Side-chain changes in a nanobody designed against a Devosia HxlR-type protein

The target was an HTH hxlR-type domain-containing protein from an unclassified Devosia.

Target sequence: MDTGEAIAVARRRVKQVREDEPLRPLAERCPIRGVLDKLGDKWSMLVILELAGGECRFSELRRRIPDISQKMLTQTLRILQRDGLVGRTVHPSVPPAVSYDLTVMGKSLLTPFGALVAWADEHHPAVVTAREAFDTEQG

Starting nanobody, numbered sequentially along the chain: QVQLVESGGGLVQAGGSLRLSCAASGSTRRILNMGWYRQAPGKQRELVAAIDVVGIAIYADSVKGRFTLSRDNAKNTVYLQMNSLKPEDTAVYYCNVNIGNNYWGQGTQVTVSS

The two are predicted to dock like this:
């Protein structure tokens, strides 16, 4: 599927609403909006990025994301596990150890995310320049 | 809870083939993916191959083109066909099933002699 066709499909799906589930939030009924919520959620994407490097213990994730609270990390892992992006392992040790990793579906998200990051990295100077030009003319 | 039964390991000469199988039973309706990891002595456990419910499979770069993962949904069983085996493939192979929590098999030894 070429880029133009993919965009056309995405535009149609963003407009689609499942009428048989009107009481559920739109993000739960619309796949594209659900994905955009994850991409816009700082904590979810940071956790996914850290797990791209391999499985991590809860304490390792805390150290690698120093500004996340324990409550927020717990909630983020639960949401990601609920959506099938993260798996949890209890290791049979004394004391028992728990680790987290990306599922196959979670890993598959890294490809499109990496493309977006590459775009942002490449265009950031132009974005800053455009912002500065706009602000100068408005000011 | 999910229980796993692994089979198919053993000793084989370089260039040979083995077929691993792993059958899952119990709470299988929630399976997100199934697959195989391996661990060689002194190394960390690494992904070999895994397949999700829609049939997307991922493979470690070191096994692409030589190993093929397939799934029998009716039996909740995955098979790893390992062709063109190398001594570097020597490891304990662990079945993995993910239902939100990861479940692991006991492991089966694969030894590839030169």
């Amino acid at each position: 599927m070429d880029t133009g066709e993919a965009i056309a499909v995405a535009r149609r799906r963003v407009k689609q609403v499942r009428e048989d589930e009107p009481l559920r939030p739109l993000a739960e009924r619309c796949p594209i909006r659900g994905v955009l919520d994850k991409l816009g959620d700082k904590w979810s994407m940071l956790v996914i990025l850290e797990l791209a490097g391999g499985e991590c213990r809860f304490s390792e994730l805390r150290r690698r994301i120093p500004d996340i609270s324990q409550k927020m990390l717990t909630q983020t892992l639960r949401i990601l596990q609920r959506d099938g992006l993260v798996g949890r392992t209890v290791h049979p040790s004394v004391p028992p150890a728990v680790s987290y990793d990306l599922t196959v579906m979670g890993k598959s998200l890294l490809t499109p995310f990496g493309a977006l990051v590459a775009w942002a990295d490449e265009h950031h100077p132009a974005v800053v320049t455009a912002r500065e030009a706009f602000d100068t003319e408005q000011g | 809870q999910v229980q796993l039964v692994e089979s198919g390991g053993g000793l084989v000469q370089a260039g040979g083939s083995l077929r691993l199988s792993c059958a899952a039973s119990g709470s299988t309706r929630r399976i997100l993916n199934m697959g195989w990891y391996r661990q060689a002595p002194g190394k960390q456990r690494e992904l070999v191959a895994a397949i999700d419910v829609v049939g997307i499979a991922i493979y470690a770069d070191s096994v692409k083109g030589r190993f093929t993962l397939s799934r029998d949904n009716a039996k909740n069983t995955v098979y790893l066909q390992m062709n063109s085996l190398k001594p570097e493939d020597t490891a304990v192979y662990y079945c993995n099933v993910n239902i939100g929590n990861n479940y692991w098999g006991q492991g089966t030894q694969v030894t590839v002699s030169s």

Every structure and binding outcome described here came from prediction, and none from experiment.

The first trial made N33T in CDR1, where Asn33 lay against the target's Val104 and hydrogen-bonded to its backbone. The variant came out behind the starting design in the prediction and could not be placed reliably on the target. The shorter, branched threonine may have been unable to reach that backbone.

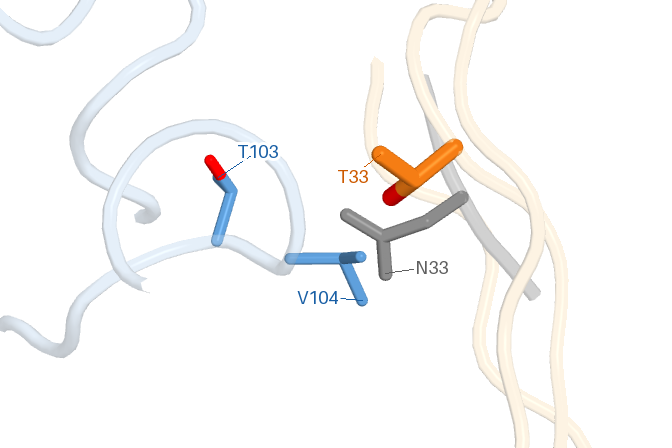
N33T near the target's Thr103 and Val104, with the old side chain in gray, the new one in orange and target residues in blue. Each close-up shows one of several predicted models, with close polar atoms joined by dashes; the text follows the consensus of the predictions, so the two can differ.

The second trial, again on the starting design, made I58N in CDR2, replacing an isoleucine that also rested on the target's Val104. Computed binding went down, and no dependable complex emerged. A polar amide was probably a poor neighbour for the nonpolar valine.

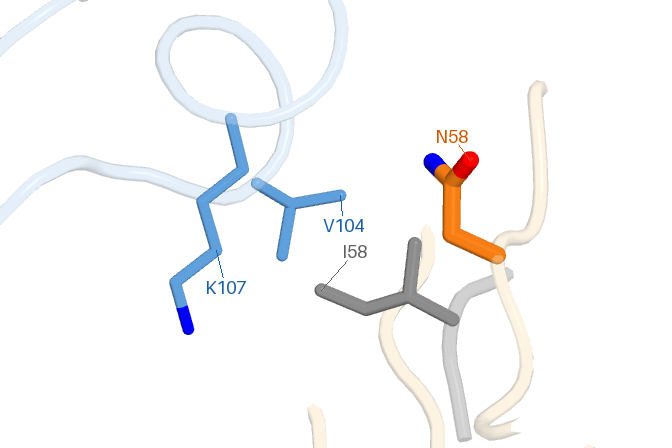
I58N beside the target's Val104 and Lys107.

The third trial combined L32N/N33E/D52L. Leu32 in CDR1 had packed against the target's loop residue Gly84, while Asn33 and, in CDR2, Asp52 both met Val104. The combination was predicted to strengthen binding and became the current lead. Asn32 only grazed Gly84, but Glu33 lay against Thr103 and Val104 and hydrogen-bonded to the backbones of Val104 and Met105. The binder's Leu52 and Leu47 both packed against Val104, and its Asn102 gained contact with Gly87. Glutamate plausibly accepted bonds from exposed amides at the start of a helix, and leucine offered a nonpolar partner for valine, although no edit could be credited alone.

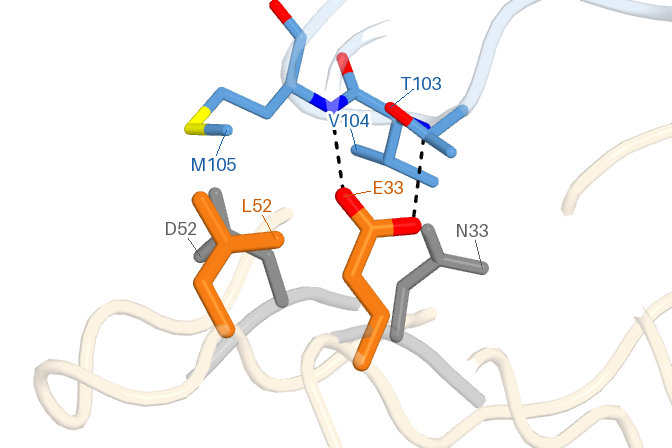
N33E and D52L with the target's Thr103, Val104 and Met105.

The fourth trial made R30L at a CDR1 arginine that had no lasting contact with the target. Computed binding was essentially unchanged, and the edit was not kept. Leucine found no steady partner either, suggesting that this position contributed little.

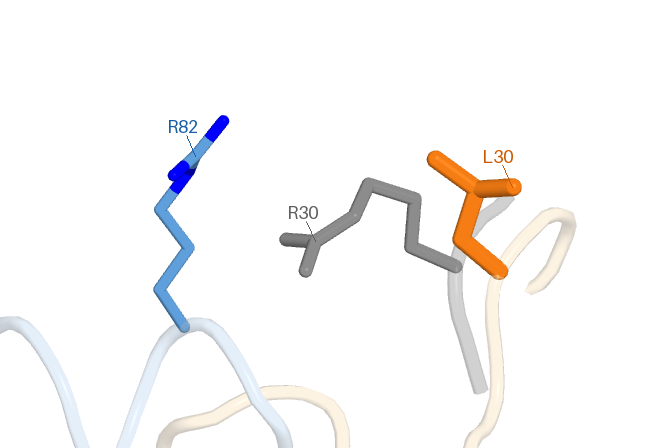
R30L shown with the target's Arg82.

The fifth trial applied L52G/G100L/N102Q. Leu52 had covered the target's Val104. In CDR3, the backbone of Gly100 had hydrogen-bonded to Gln81 and to the backbone of Arg88. Asn102 had also paired with the Arg88 backbone, packed against Gly87 and Thr89, and hydrogen-bonded to Thr89 and the target's Asp101. The variant ranked far worse than the current lead and had no reliable binding mode. Removing a nonpolar contact while altering both residues paired with the target's strand left several possible causes.

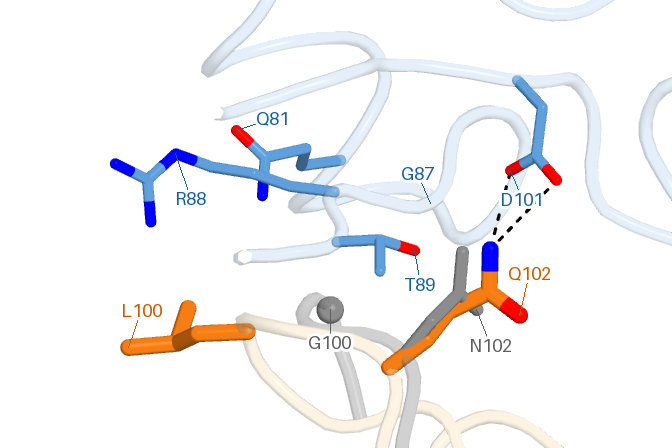
N102Q and G100L near the target's Gln81, Gly87, Arg88, Thr89 and Asp101.

The sixth trial, E33D/N101V/N102E, changed the glutamate bonded to the target's Val104 and Met105, a CDR3 asparagine that only brushed Gln81 and Arg88, and the strand-pairing Asn102. These edits were expected to reduce affinity greatly, and the model gave no trustworthy complex. Aspartate may have fallen short of the helix backbone, and Glu102 may have been repelled by the target's Asp101.

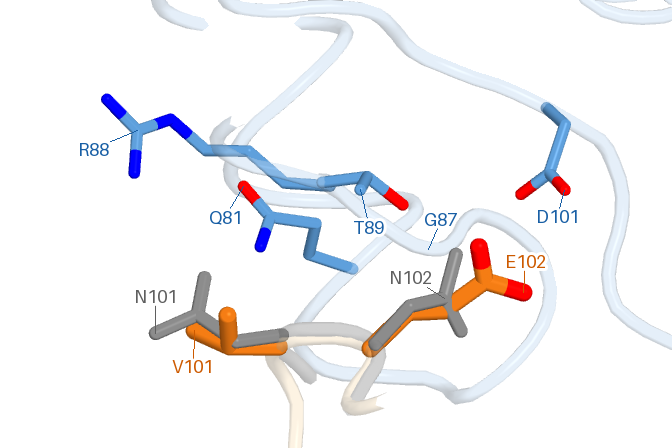
N102E and N101V, laid onto the current lead's pose, with the target's Gln81, Gly87, Arg88, Thr89 and Asp101.

In the seventh trial, G100K/N102F replaced both CDR3 residues that paired with the backbone of the target's Arg88. Computed binding fell sharply, leaving the nanobody's position uncertain. Lysine added bulk and positive charge near Arg88, while phenylalanine could not reproduce the side-chain hydrogen bonds of Asn102, so either might have been responsible.

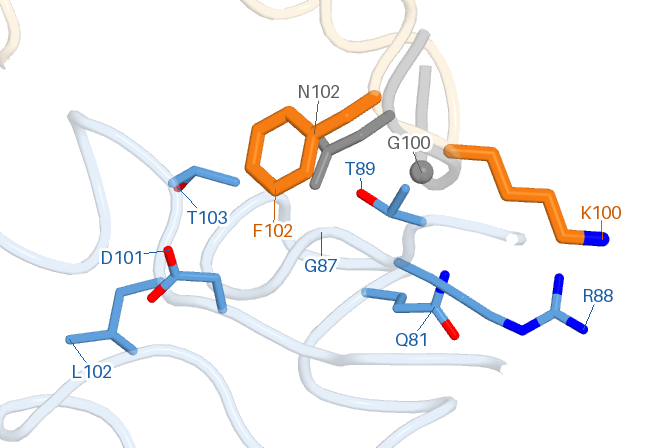
G100K and N102F with the target's Gln81, Gly87 to Thr89, and Asp101 to Thr103.

The eighth trial made G100L alone, at the glycine whose backbone bonded to the target's Gln81 and Arg88. It came out far behind in the prediction, with no credible placement. This edit was therefore sufficient for a loss like that of the fifth trial. Glycine probably allowed a close approach, or a backbone conformation, that leucine could not match.

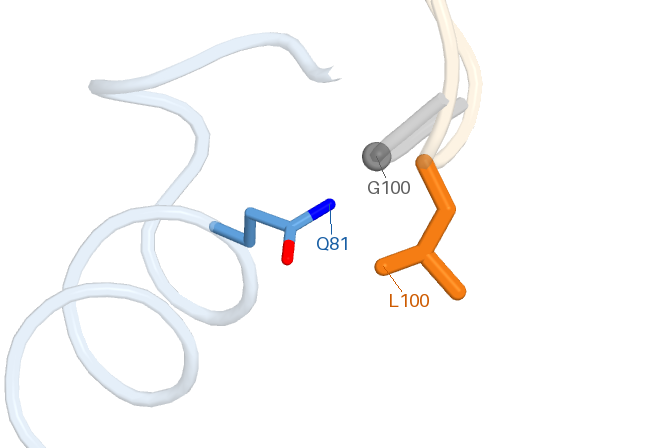
G100L beside the target's Gln81.

The ninth trial paired E33Y/G100A, altering the glutamate at the target's Val104 and Met105 and the glycine at its Gln81 and Arg88. The pair was predicted to weaken binding severely, and no dependable pose was found. Tyrosine replaced a carboxylate with a bulky ring, and even alanine's methyl group might have crowded position 100, but the two effects could not be separated.

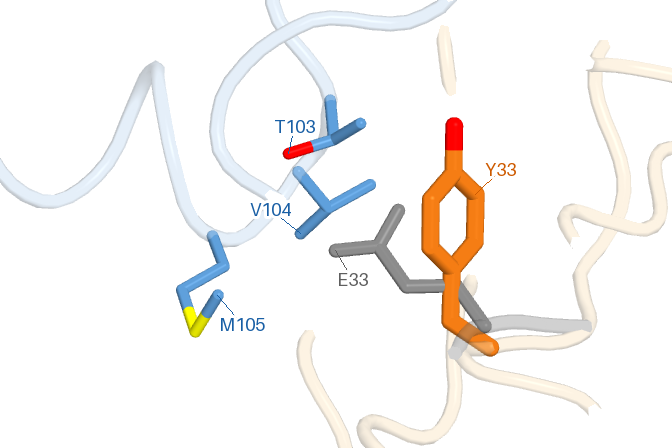
E33Y, laid onto the current lead's pose, with the target's Thr103, Val104 and Met105.

The tenth trial, E33Q/N98R/G100S, changed the same two residues along with Asn98 in CDR3, which lightly touched the target's Val86, Gly87 and Thr103. It ranked worse than the current lead. Gln33 kept its contacts with Val104 but lost Thr103 and Met105, and Ser100 kept the bond to Gln81 but not that to Arg88. Arg98 packed against Thr103 and formed a salt bridge with the target's Asp101, while the binder's Asn101 and Asn102 gained contacts with Arg88. These additions apparently did not make up for the lost backbone bonds.

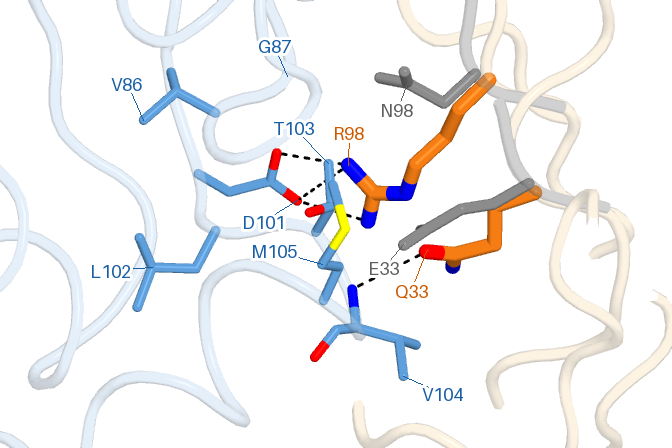
E33Q and N98R with the target's Val86, Gly87, and Asp101 to Met105.

The eleventh trial introduced V54A/N98D. Val54 in CDR2 had no persistent partner on the target, and Asn98 only skimmed Val86, Gly87 and Thr103. Computed binding dropped steeply, and the complex could not be modelled with confidence. Such light contacts did not explain the loss, though a new negative charge near the target's Asp101 was one possibility.

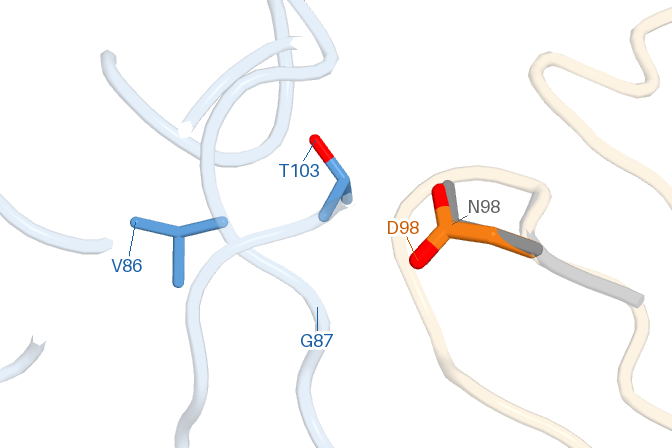
N98D near the target's Val86, Gly87 and Thr103.

The twelfth trial made L52W/N101Y, replacing the leucine on the target's Val104 and the asparagine that grazed Gln81 and Arg88. The variant came out behind in the prediction. Trp52 nevertheless packed against both Val104 and Met105, Tyr101 against Arg88, and the binder's Asn98 against Thr103. The added contacts gave no clear reason for the decline.

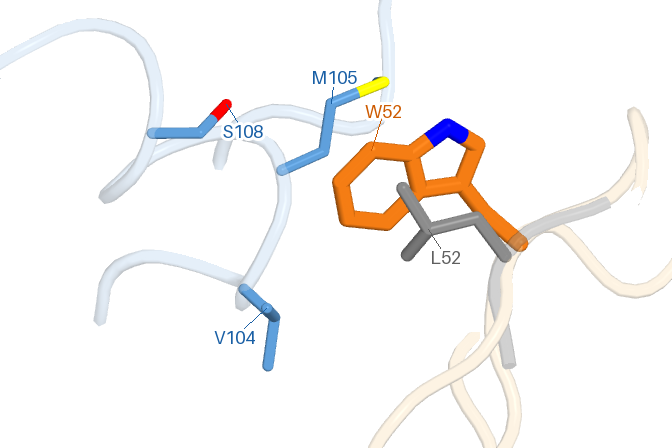
L52W with the target's Val104, Met105 and Ser108.

The thirteenth trial, I58A/N101D, changed the isoleucine resting on the target's Val104 and, again, the lightly engaged Asn101. It was expected to enhance affinity, and both edits passed into the current lead. The binder's new Asp101 formed a salt bridge with Arg88 and a hydrogen bond to Gln81. Ala58 scarcely reached Val104, while Leu52 gained contact with Met105. Charge pairing was a likely source of the gain, although it was not isolated. The tolerance of alanine suggested that the earlier I58N had suffered more from polarity than from lost bulk.

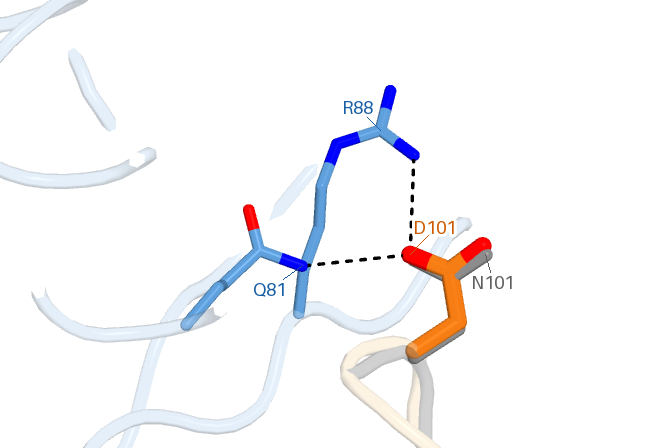
N101D with the target's Gln81 and Arg88.

The fourteenth trial combined N32A/E33V/N102H. Asn32 had been in marginal contact with the target's Gly84, Glu33 had hydrogen-bonded to Thr103 and the backbones of Val104 and Met105, and Asn102 had bonded to Arg88, Thr89 and the target's Asp101. The variant ranked far worse and yielded no reliable complex. Valine could form none of the glutamate's side-chain hydrogen bonds, and histidine may have fitted the strand poorly, but neither was tested alone.

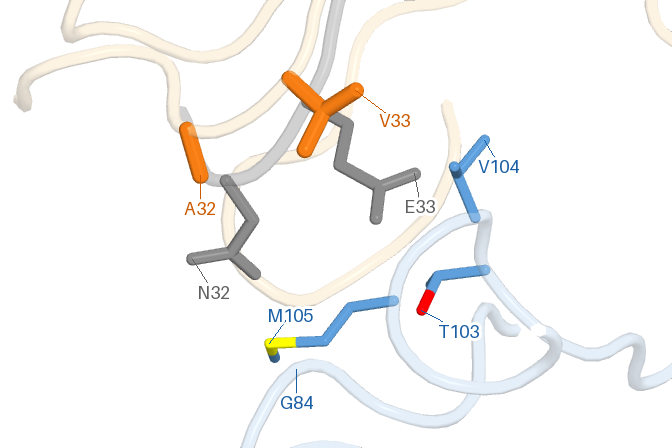
E33V and N32A, laid onto the current lead's pose, with the target's Gly84, Thr103, Val104 and Met105.

The fifteenth trial made A50P in CDR2, where alanine had just reached the target's Val104. It was predicted to weaken binding greatly. Pro50 packed against Val104 and the binder's Asn98 against Thr103, but Leu52 lost Met105. In the framework, Arg45 lost a salt bridge with the target's Glu55, and Trp104 a hydrogen bond to Thr89. Proline, which restricts the backbone and lacks an amide hydrogen, may have distorted the nanobody's binding face.

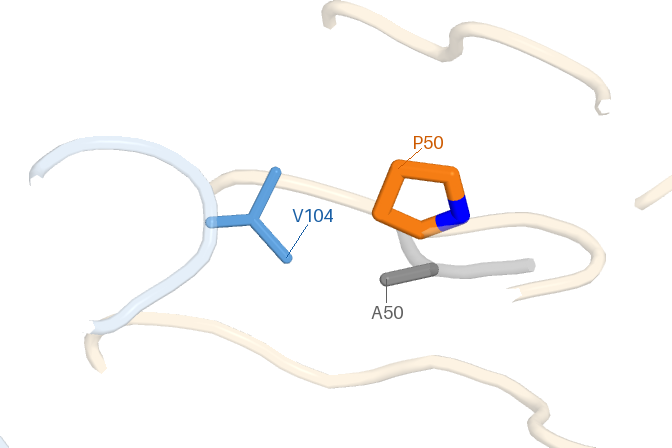
A50P beside the target's Val104.

The sixteenth trial made N102R, at the asparagine that touched the target's Gly87, Arg88, Thr89 and Asp101. Computed binding went up, and the variant became the current lead. Arg102 kept the Gly87 contact and the backbone pairing with Arg88. It gave up Thr89, but lay against the target's Asp101, formed a salt bridge with it and hydrogen-bonded to the backbone of Leu102. Ala58 also settled against Val104. A long, positively charged side chain evidently suited this acidic site well enough to offset the loss of the Glu33 and Leu52 contacts with Met105 and of the Arg45 salt bridge to Glu55.

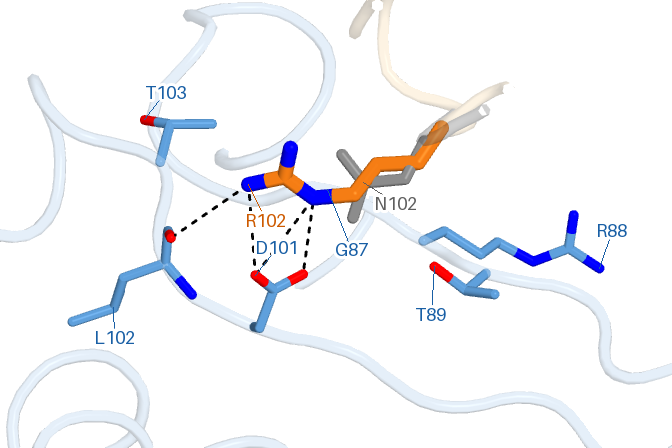
N102R with the target's Gly87 to Thr89 and Asp101 to Thr103.

The best design overall carried L32N/N33E/D52L/I58A/N101D/N102R. It ranked far better than the starting nanobody, and its interface was predicted with confidence.

Its sequence was: QVQLVESGGGLVQAGGSLRLSCAASGSTRRINEMGWYRQAPGKQRELVAAILVVGIAAYADSVKGRFTLSRDNAKNTVYLQMNSLKPEDTAVYYCNVNIGDRYWGQGTQVTVSS

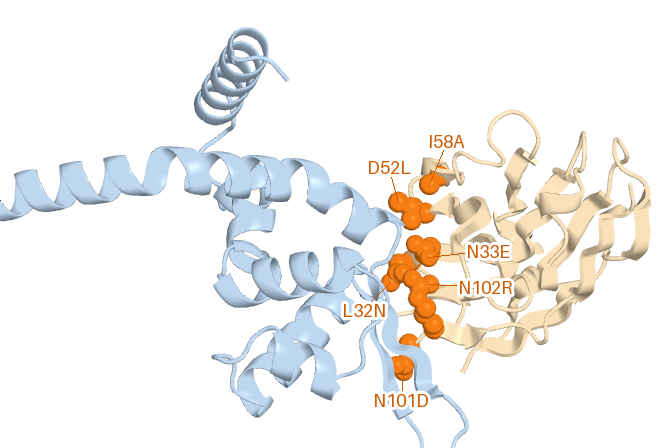
The whole final complex, with the target in pale blue, the binder in pale orange and side chains that differ from the start as orange spheres.

The predictions favored a binder that held two neighbouring parts of this target. At the helix beginning with Val104, they favored glutamate at binder position 33, to bond with the backbone and lie against Thr103, and modest nonpolar side chains around the valine, namely leucine at 52 and alanine at 58. Along the strand containing Arg88, they favored backbone pairing through Gly100 and residue 102, supported by complementary charges: aspartate at binder position 101 for the target's Arg88, and arginine at 102 for the target's Asp101. The framework's Trp104 added a hydrogen bond to Thr89.

The clearest changes to avoid, each tested singly, were leucine at 100, proline at 50, threonine at 33 and asparagine at 58. Every other replacement of Gly100 or Glu33 also ranked worse, as did aromatic residues at 52, 101 and 102 and acidic ones at 98 and 102, though only in combination with other edits. Overall, computed binding benefited more from preserved backbone bonds and matched charges than from extra packing alone.